# Substitutions in an antibody Fv against a Phaeodactylibacter protein

The target is a gamma-glutamylcyclotransferase family protein from Phaeodactylibacter.

Target sequence: MKLSEMRPLFVYGTLLFPEILRLLLGRLPGSSEAVLHGYHRFSIHDGADIRPYPAVFPRAASEVRGLLLYGLSPKEHTVLDAYEGEDYVKTAVSVLQDDQRVEASVYIWRADKRGQLRGVWDPEQFMRQHLGAYLKHMK

Starting Fv, with each chain numbered sequentially: VH: DVKLQESGGGLVQPGGSLKLSCAASGFTFSSYSMSWVRQTPEKRLEWVAYIYSDGSTSYYPDTVKGRFTISRDNAKNTLYLQMNSLKEDTAMYYCARGAYDFTGDNFMGVWGAGTTVTVSS VL: DIQMTQSPSSLSASLGGKVTITCKASQDIYDALAWYQHKPGKGPRLLIHYASTLQPGIPSRFSGSGSGRDYSFSISNLEPEDIATYYCLQHYVLFTFGGGTKLEIK

Folding the sequences together gives this model.
């Protein structure tokens, strides 16, 4: 209830897309652009299977551009926690928005599965090649 | 056109100091991480400093850590390298912009033409 | 620290031919490998990032491949303007360049 209810959520992957947020939350929360320093947005490789969604993990001299989502209710946070599942850990971070540091929460990949992370995930490629199928699988 | 122009190179004695500048134009300077990379007389490329777009955090290899300081002035679109306690640092020094795109990646995408530093006793 | 071993250190080939340069990392770098061209009097030019992705404006006769620790770079249909020194860069743990490959065309 306390600090987590006051923090915006930094999103960098599938939650960048309004279509996905509307399916999960029934609305589009207010947002602004932000940058997370010291992390990298990886592709996830599960054997030969390359997942359509990404993960972030610490990496020096790297950054992730994404969105801060504001005004999420405790119920909405619970929906998003369930959506992200057990492979991600919700973590407190500091992000840069308009040259100011903002305290936020972010879903970071599990450390014990770090070996699955490689390359870089492209949100525009996801939009072109995966978003349509991804939305169908969500319902 | 994206341009990076280094200046401030020259001849310096061992133990001396020198400050390099890099003037940036043709892009939003404050949106990009920046690096300094040098080419040694043996033609090896060595990364020597990195700074985030907002100037908040910098990284250095052990070979220059404590002697070199990278900094930036986003209002002047200028990157700096303060080099102290110079020794085996003779090289062509390049200013490089991060290859930022949708990924926010850290590798060097655009480079200047370089400025020469010679450390000679 | 990640060490990068680039081979060969120099190379001579005929116009219209093909050359291949390799870089080996001391550990997995998870595809975080870039290739650069460097000509005297100019700054290095980025050709390929993430092992195989060609930068916009770079001719398709340049190519890259590899994963894990082992990476390759090739130039086909060699042209006179390809005379340069070529470097790989790992950018997974900070930055390490390979030792370079000087290409001459005969």
């Amino acid at each position: 209830m306390k600090l987590s209810e006051m923090r915006p959520l930094f999103v960098y992957g599938t939650l960048l897309f309004p279509e996905i947020l509307r399916l999960l939350l029934g609305r589009l929360p207010g947002s602004s652009e932000a940058v997370l320093h010291g992390y990298h947005r990886f592709s996830i490789h599960d054997g030969a299977d390359i997942r359509p969604y990404p993960a972030v993990f610490p990496r020096a001299a790297s950054e992730v551009r994404g969105l801060l989502l504001y005004g999420l209710s405790p119920k909405e946070h619970t929906v998003l926690d369930a959506y992200e599942g057990e492979d991600y850990v919700k973590t407190a971070v500091s992000v840069l928005q308009d040259d100011q540091r903002v305290e936020a929460s972010v879903y970071i990949w599990r450390a014990d599965k770090r070996g699955q992370l490689r390359g870089v995930w492209d949100p525009e490629q996801f939009m072109r090649q995966h978003l349509g199928a991804y939305l169908k699988h969500m319902k | 056109d994206v341009k990076l122009q280094e200046s401030g190179g020259g001849l310096v004695q061992p133990g001396g100091s020198l400050k390099l500048s890099c003037a940036a134009s043709g892009f939003t300077f404050s949106s990009y991480s920046m690096s300094w990379v040098r080419q040694t007389p043996e033609k090896r490329l060595e990364w020597v400093a990195y700074i985030y777009s907002d100037g908040s955090t910098s990284y250095y290899p052990d070979t220059v850590k404590g002697r070199f300081t990278i900094s930036r002035d986003n209002a002047k679109n200028t990157l700096y390298l303060q080099m102290n306690s110079l020794k085996e640092d003779t090289a062509m020094y390049y200013c490089a912009r991060g290859a930022y795109d949708f990924t926010g990646d850290n590798f060097m995408g655009v480079w200047g033409a370089g400025t020469t530093v010679t450390v000679s006793s | 620290d990640i060490q990068m071993t680039q081979s060969p250190s120099s190379l001579s080939a005929s116009l219209g031919g093909k050359v291949t340069i390799t870089c080996k990392a001391s550990q997995d770098i998870y595809d975080a490998l870039a290739w650069y061209q460097h000509k005297p009097g100019k700054g290095p030019r980025l050709l390929i990032h993430y092992a195989s992705t060609l930068q916009p404006g770079i001719p398709s006769r340049f190519s890259g491949s590899g994963s894990g620790r082992d990476y390759s770079f090739s130039i086909s249909n060699l042209e006179p303007e390809d005379i340069a020194t070529y470097y790989c860069l790992q950018h997974y743990v900070l930055f390490t360049f390979g030792g370079g490959t000087k290409l001459e065309i005969k």

None of these antibodies has been made or assayed, so all structures and binding effects are predictions.

## The light-chain loops and their VH neighbors

Round 1 changes VH serine 31 to valine, VL alanine 32 to phenylalanine, VL tyrosine 50 to glutamate and VL phenylalanine 95 to isoleucine. Predicted binding is far weaker than for the starting design, which remains the current lead.

VL Phe32 gains packing against the target's His40, Phe42 and Arg59, but VL Glu50 loses the tyrosine's hydrogen bonds to target His40 and Arg59 and its contact with Val120. VL Ile95 leaves target Ala61, and VH Val31 gives up a backbone hydrogen bond to target Arg65. The losses may outweigh the new packing, though no single substitution can be blamed.

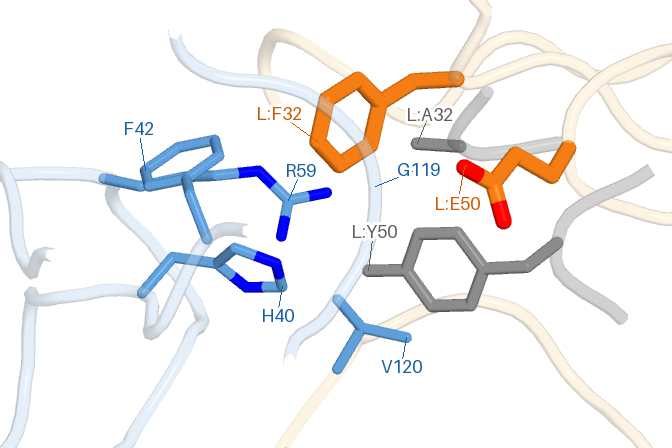
VL tyrosine 50 to glutamate and alanine 32 to phenylalanine near target His40, Phe42 and Arg59, with old side chains gray, new ones orange and target residues blue. Only one of the repeated predictions is pictured each time, with dashes for its possible hydrogen bonds; the discussion ignores those that don't recur across predictions.

Round 2 combines VH phenylalanine 102 to alanine, VH asparagine 106 to histidine, VL tyrosine 30 to phenylalanine and VL aspartate 31 to glycine. The variant ranks far lower, and its position on the target cannot be modelled reliably.

All four original residues touch the target. VH Phe102 rests on its Pro123, VH Asn106 hydrogen-bonds to its Arg59 and Ala61, and VL Tyr30 and Asp31 hold its Arg118 by packing and a salt bridge. Disturbing both chains' contacts together may leave too little to anchor the Fv.

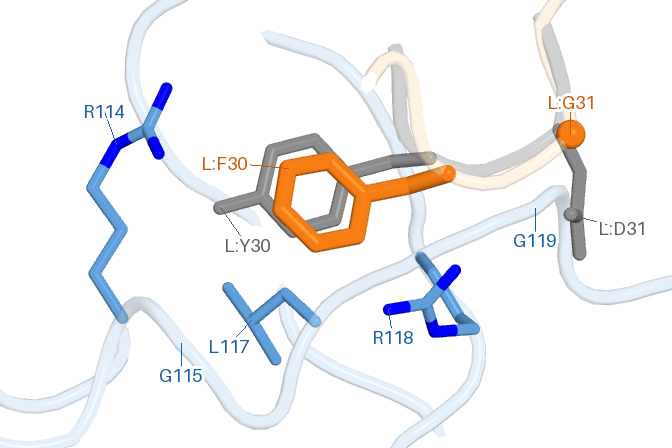
VL tyrosine 30 to phenylalanine and aspartate 31 to glycine, overlaid on the earlier pose beside target Arg114, Arg118 and Gly119.

In round 3, VL valine 93 goes to aspartate. Computed binding goes up, and this variant becomes the current lead.

Neither side chain at this CDR-L3 position keeps contact with the target, so the effect is probably indirect. Elsewhere, VH Asp105 gains a salt bridge to target Arg59, while VH Tyr52 loses a hydrogen bond to target Ala61 and VL Tyr92 leaves target Phe42. Added negative charge may suit this arginine-rich surface, but the contacts do not establish that.

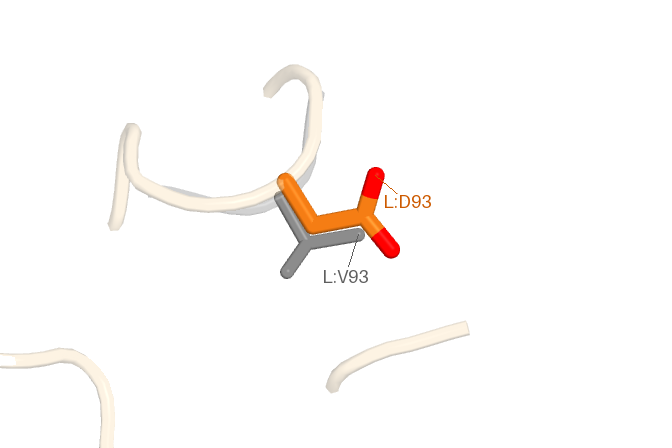
VL valine 93 to aspartate, with no target residue near enough to draw.

Round 4 brings VH glycine 55 to serine, VH asparagine 106 to serine, VL histidine 91 to aspartate and VL phenylalanine 95 to tyrosine. Against the current lead, predicted binding is much weaker.

VL Asp91 forms a salt bridge to target Arg59, but VH Asp105 loses its own, so the arginine merely changes partners. VH Ser106 drops the asparagine's contacts with target Arg59 and Ala61, VL Tyr95 only grazes that alanine, and VH position 55 stays clear of the target. A new charge pair evidently need not be a net gain.

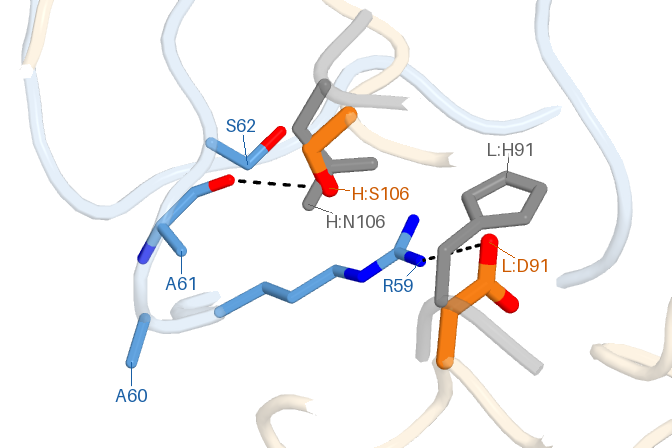
VH asparagine 106 to serine and VL histidine 91 to aspartate beside target Arg59, Ala60 and Ala61.

## The heavy-chain loops near Glu63, Arg65 and Val120

Round 5 tests VH serine 53 to lysine, in CDR-H2, and the design ranks lower. The lysine forms a salt bridge with target Glu63, which the serine only brushes. However, VH Tyr52 loses its hold on target Gly38 and its packing on Ala61, and VH Ser31 loses its hydrogen bond to target Arg65. Accommodating the longer side chain may cost more than its charge earns.

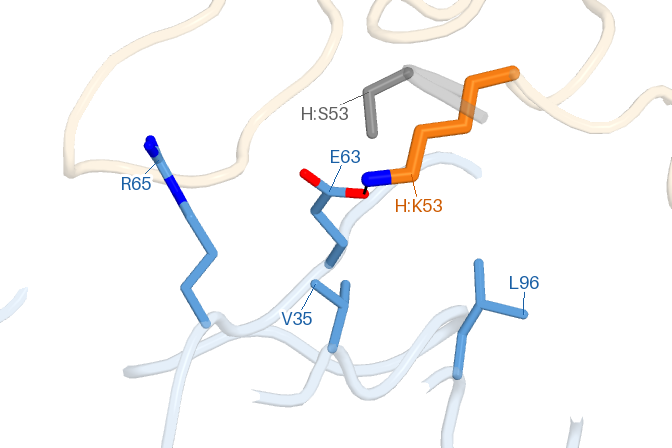
VH serine 53 to lysine near target Val35, Glu63, Arg65 and Leu96.

With VH phenylalanine 102 to tryptophan in round 6, computed binding is about the same, and the current lead stays. Both rings lie against target Asp122. The backbone hydrogen bond to target Arg41 disappears, as do salt bridges to its Arg59 and Arg118, while VH Gly104 gains a hydrogen bond to target Ser62. The larger ring seems to fit without adding anything.

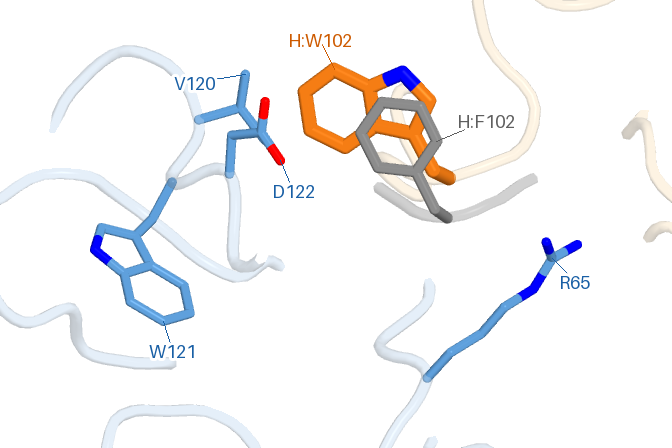
VH phenylalanine 102 to tryptophan near target Arg65, Val120, Trp121 and Asp122.

Round 7 changes VH serine 31 to arginine, VH aspartate 101 to proline, VL tyrosine 50 to valine and VL tyrosine 92 to valine. The result ranks far below the current lead.

Both VH positions lose backbone hydrogen bonds to target Arg65. VL Val50 keeps contact with target Gly119 but not His40, Arg59 or Val120, and VL Val92 hardly reaches target Arg59 or Arg114. Valine is short and has no polar group, which plausibly makes it a poor partner for these basic residues, although the four effects cannot be separated.

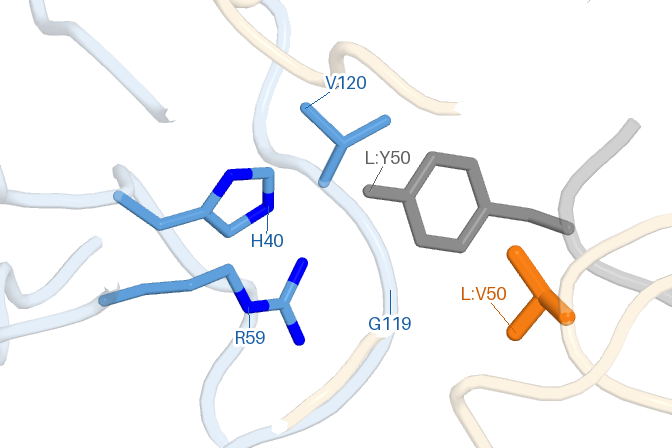
VL tyrosine 50 to valine near target His40, Arg59, Gly119 and Val120.

Round 8 pairs VH serine 31 to lysine with VH threonine 103 to alanine. Predicted binding is stronger, and both substitutions are carried forward in the current lead.

Direct contacts do not explain this: VH Lys31 lets go of target Arg65, and VH Ala103 has less contact with target Val120 than the threonine. In CDR-H2, though, VH Ser53 now hydrogen-bonds to target Glu63 and VH Asp54 to target His37. The pair may let the Fv settle differently, even at the cost of the salt bridge from VL Asp28 to target Arg118.

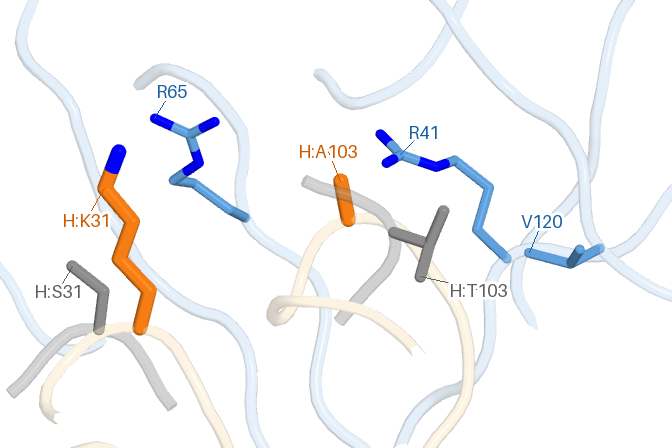
VH threonine 103 to alanine and serine 31 to lysine, with target Arg41, Arg65 and Val120.

Round 9, VH tyrosine 100 to phenylalanine, leaves the ranking essentially level and is not kept. Without its hydroxyl, this CDR-H3 ring sits more closely against target Val120, but the extra hydrophobic contact appears to matter little.

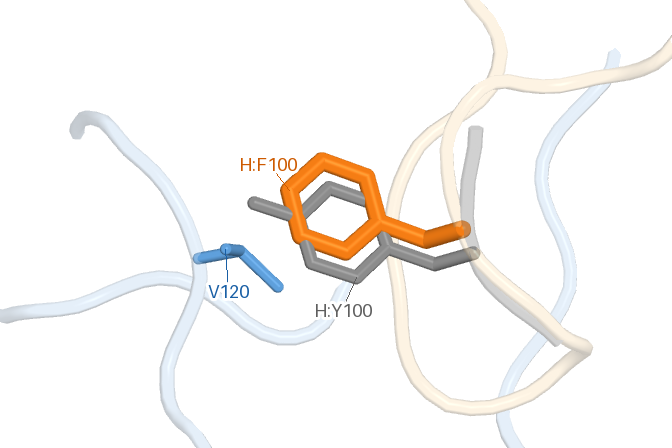
VH tyrosine 100 to phenylalanine beside target Val120.

## CDR-H3 and the residues around Ala61

In round 10, VH tyrosine 50 becomes lysine. Computed binding goes down sharply, and no dependable pose emerges. The tyrosine covers target Ala61 and hydrogen-bonds to its backbone. A flexible, charged chain is probably a poor replacement against this small nonpolar residue, and because the substitution is made alone, it marks VH position 50 as important.

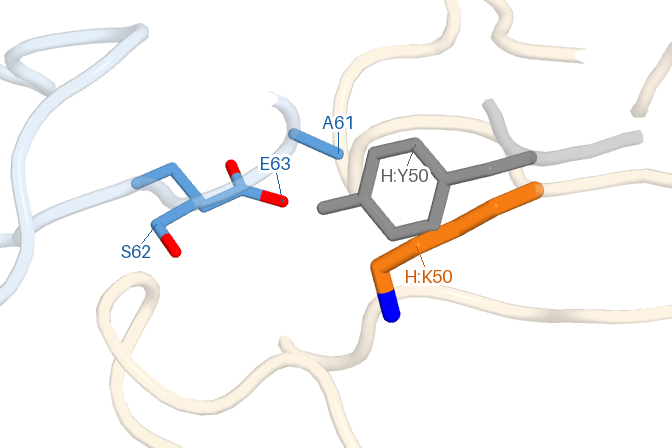
VH tyrosine 50 to lysine near target Ala61, Ser62 and Glu63.

Round 11 tries VH phenylalanine 102 to tryptophan on the current lead, which now carries VH Lys31 and Ala103. Predicted binding is again about unchanged, and the substitution is set aside. Here either ring lies against target Arg65, as aromatic faces often do with arginine, and VH Tyr100 gains packing on target Val120 without evident benefit.

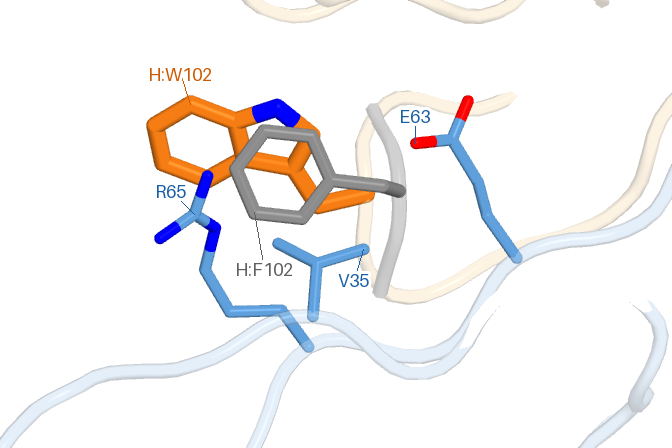
VH phenylalanine 102 to tryptophan near target Val35, Glu63 and Arg65.

Round 12 takes VH alanine 103 to glutamate, and the variant ranks much lower. Where alanine only skims target Val120, glutamate forms a salt bridge with target Arg41 and leans on Arg65. VH Ser53 loses its backbone hydrogen bond to target Glu63, but the contacts hardly account for so large a drop. Stripping water from the carboxylate or shifting CDR-H3 may be costly.

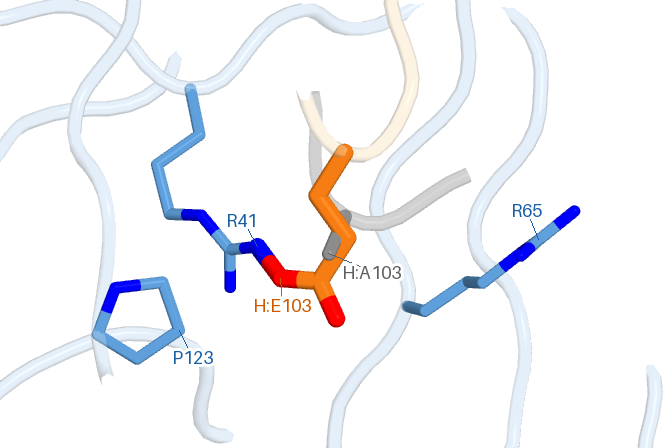
VH alanine 103 to glutamate near target Arg41, Arg65 and Pro123.

Round 13 isolates VL phenylalanine 95 to tyrosine, and predicted binding is weaker. Both rings touch target Ala61 only lightly, so the contacts offer no explanation. The hydroxyl may be poorly accommodated, and it may also have contributed to the drop in round 4.

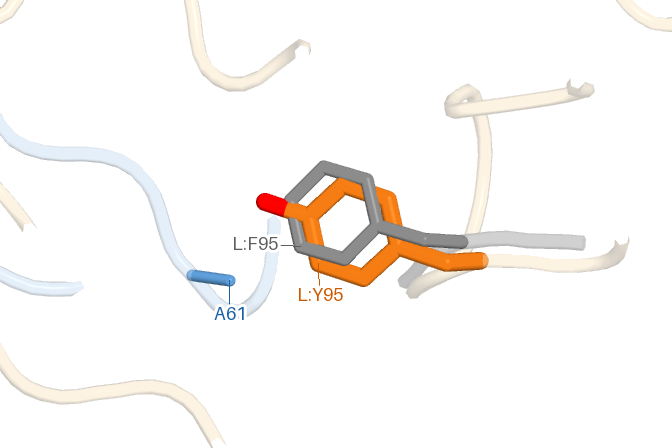
VL phenylalanine 95 to tyrosine beside target Ala61.

Round 14 combines VH tyrosine 52 to glycine, VH phenylalanine 102 to tryptophan, VH asparagine 106 to serine and VL tyrosine 92 to glutamate. Computed binding goes up, and all four enter the current lead.

VL Glu92 replaces the tyrosine's hydrogen bond and packing on target Arg114 with salt bridges to both Arg59 and Arg114. VH Ser106 preserves the hydrogen bond to the backbone of target Ala61, and VH Trp102, neutral on its own, stays against target Arg65. VH Gly52 surrenders broad contact with target His37, Gly38, Ala61 and Ser62, while VH Thr57 comes to rest on His37. The glutamate is a plausible source of the gain, but it is never tested alone.

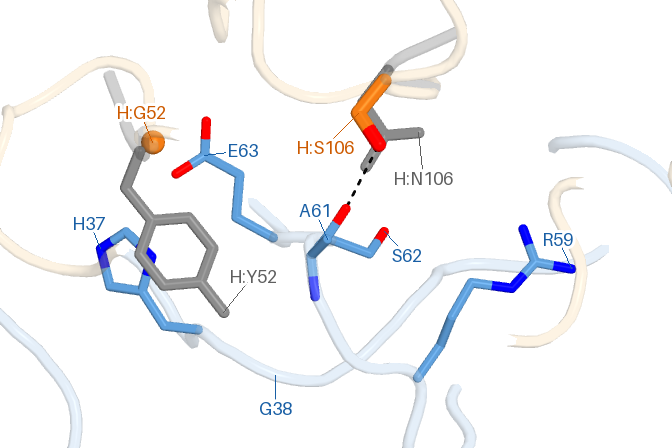
VH tyrosine 52 to glycine and asparagine 106 to serine near target His37, Gly38, Ala61, Ser62 and Glu63.

## The whole interface

The round 14 design is the best overall, ranking far above the start with a confidently modelled interface. It carries VH Lys31, Gly52, Trp102, Ala103 and Ser106, with VL Glu92 and Asp93.

Its sequence: VH: DVKLQESGGGLVQPGGSLKLSCAASGFTFSKYSMSWVRQTPEKRLEWVAYIGSDGSTSYYPDTVKGRFTISRDNAKNTLYLQMNSLKEDTAMYYCARGAYDWAGDSFMGVWGAGTTVTVSS VL: DIQMTQSPSSLSASLGGKVTITCKASQDIYDALAWYQHKPGKGPRLLIHYASTLQPGIPSRFSGSGSGRDYSFSISNLEPEDIATYYCLQHEDLFTFGGGTKLEIK

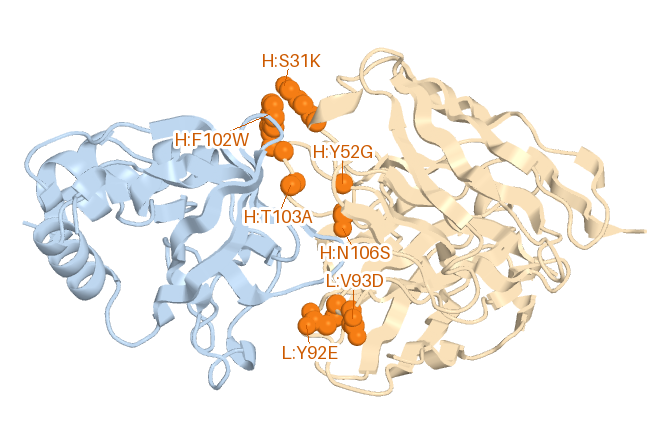
The final complex, with the target pale blue, the Fv pale orange and side chains that differ from the start as orange spheres.

The predictions favor acidic side chains facing the target's Arg59, Arg114 and Arg118, supplied by VH Asp105, VL Glu92 and VL Asp31, with VL Asp93 helping indirectly. They favor aromatic cover on target Ala60 and Ala61 from VH Tyr50, VH Tyr59 and VL Phe95, and on target Gly119 and Val120 from VL Tyr50. Small polar residues at VH 53, 54 and 56 suit target Glu63 and His37, and either phenylalanine or tryptophan serves at VH 102.

They disfavor lysine at VH 50 or 53, glutamate at VH 103 and tyrosine at VL 95. Replacing VL Tyr50 also looks risky, though it is tried only alongside other substitutions. An added salt bridge is not enough on this target, so judge each one by what happens to the rest of the modelled interface.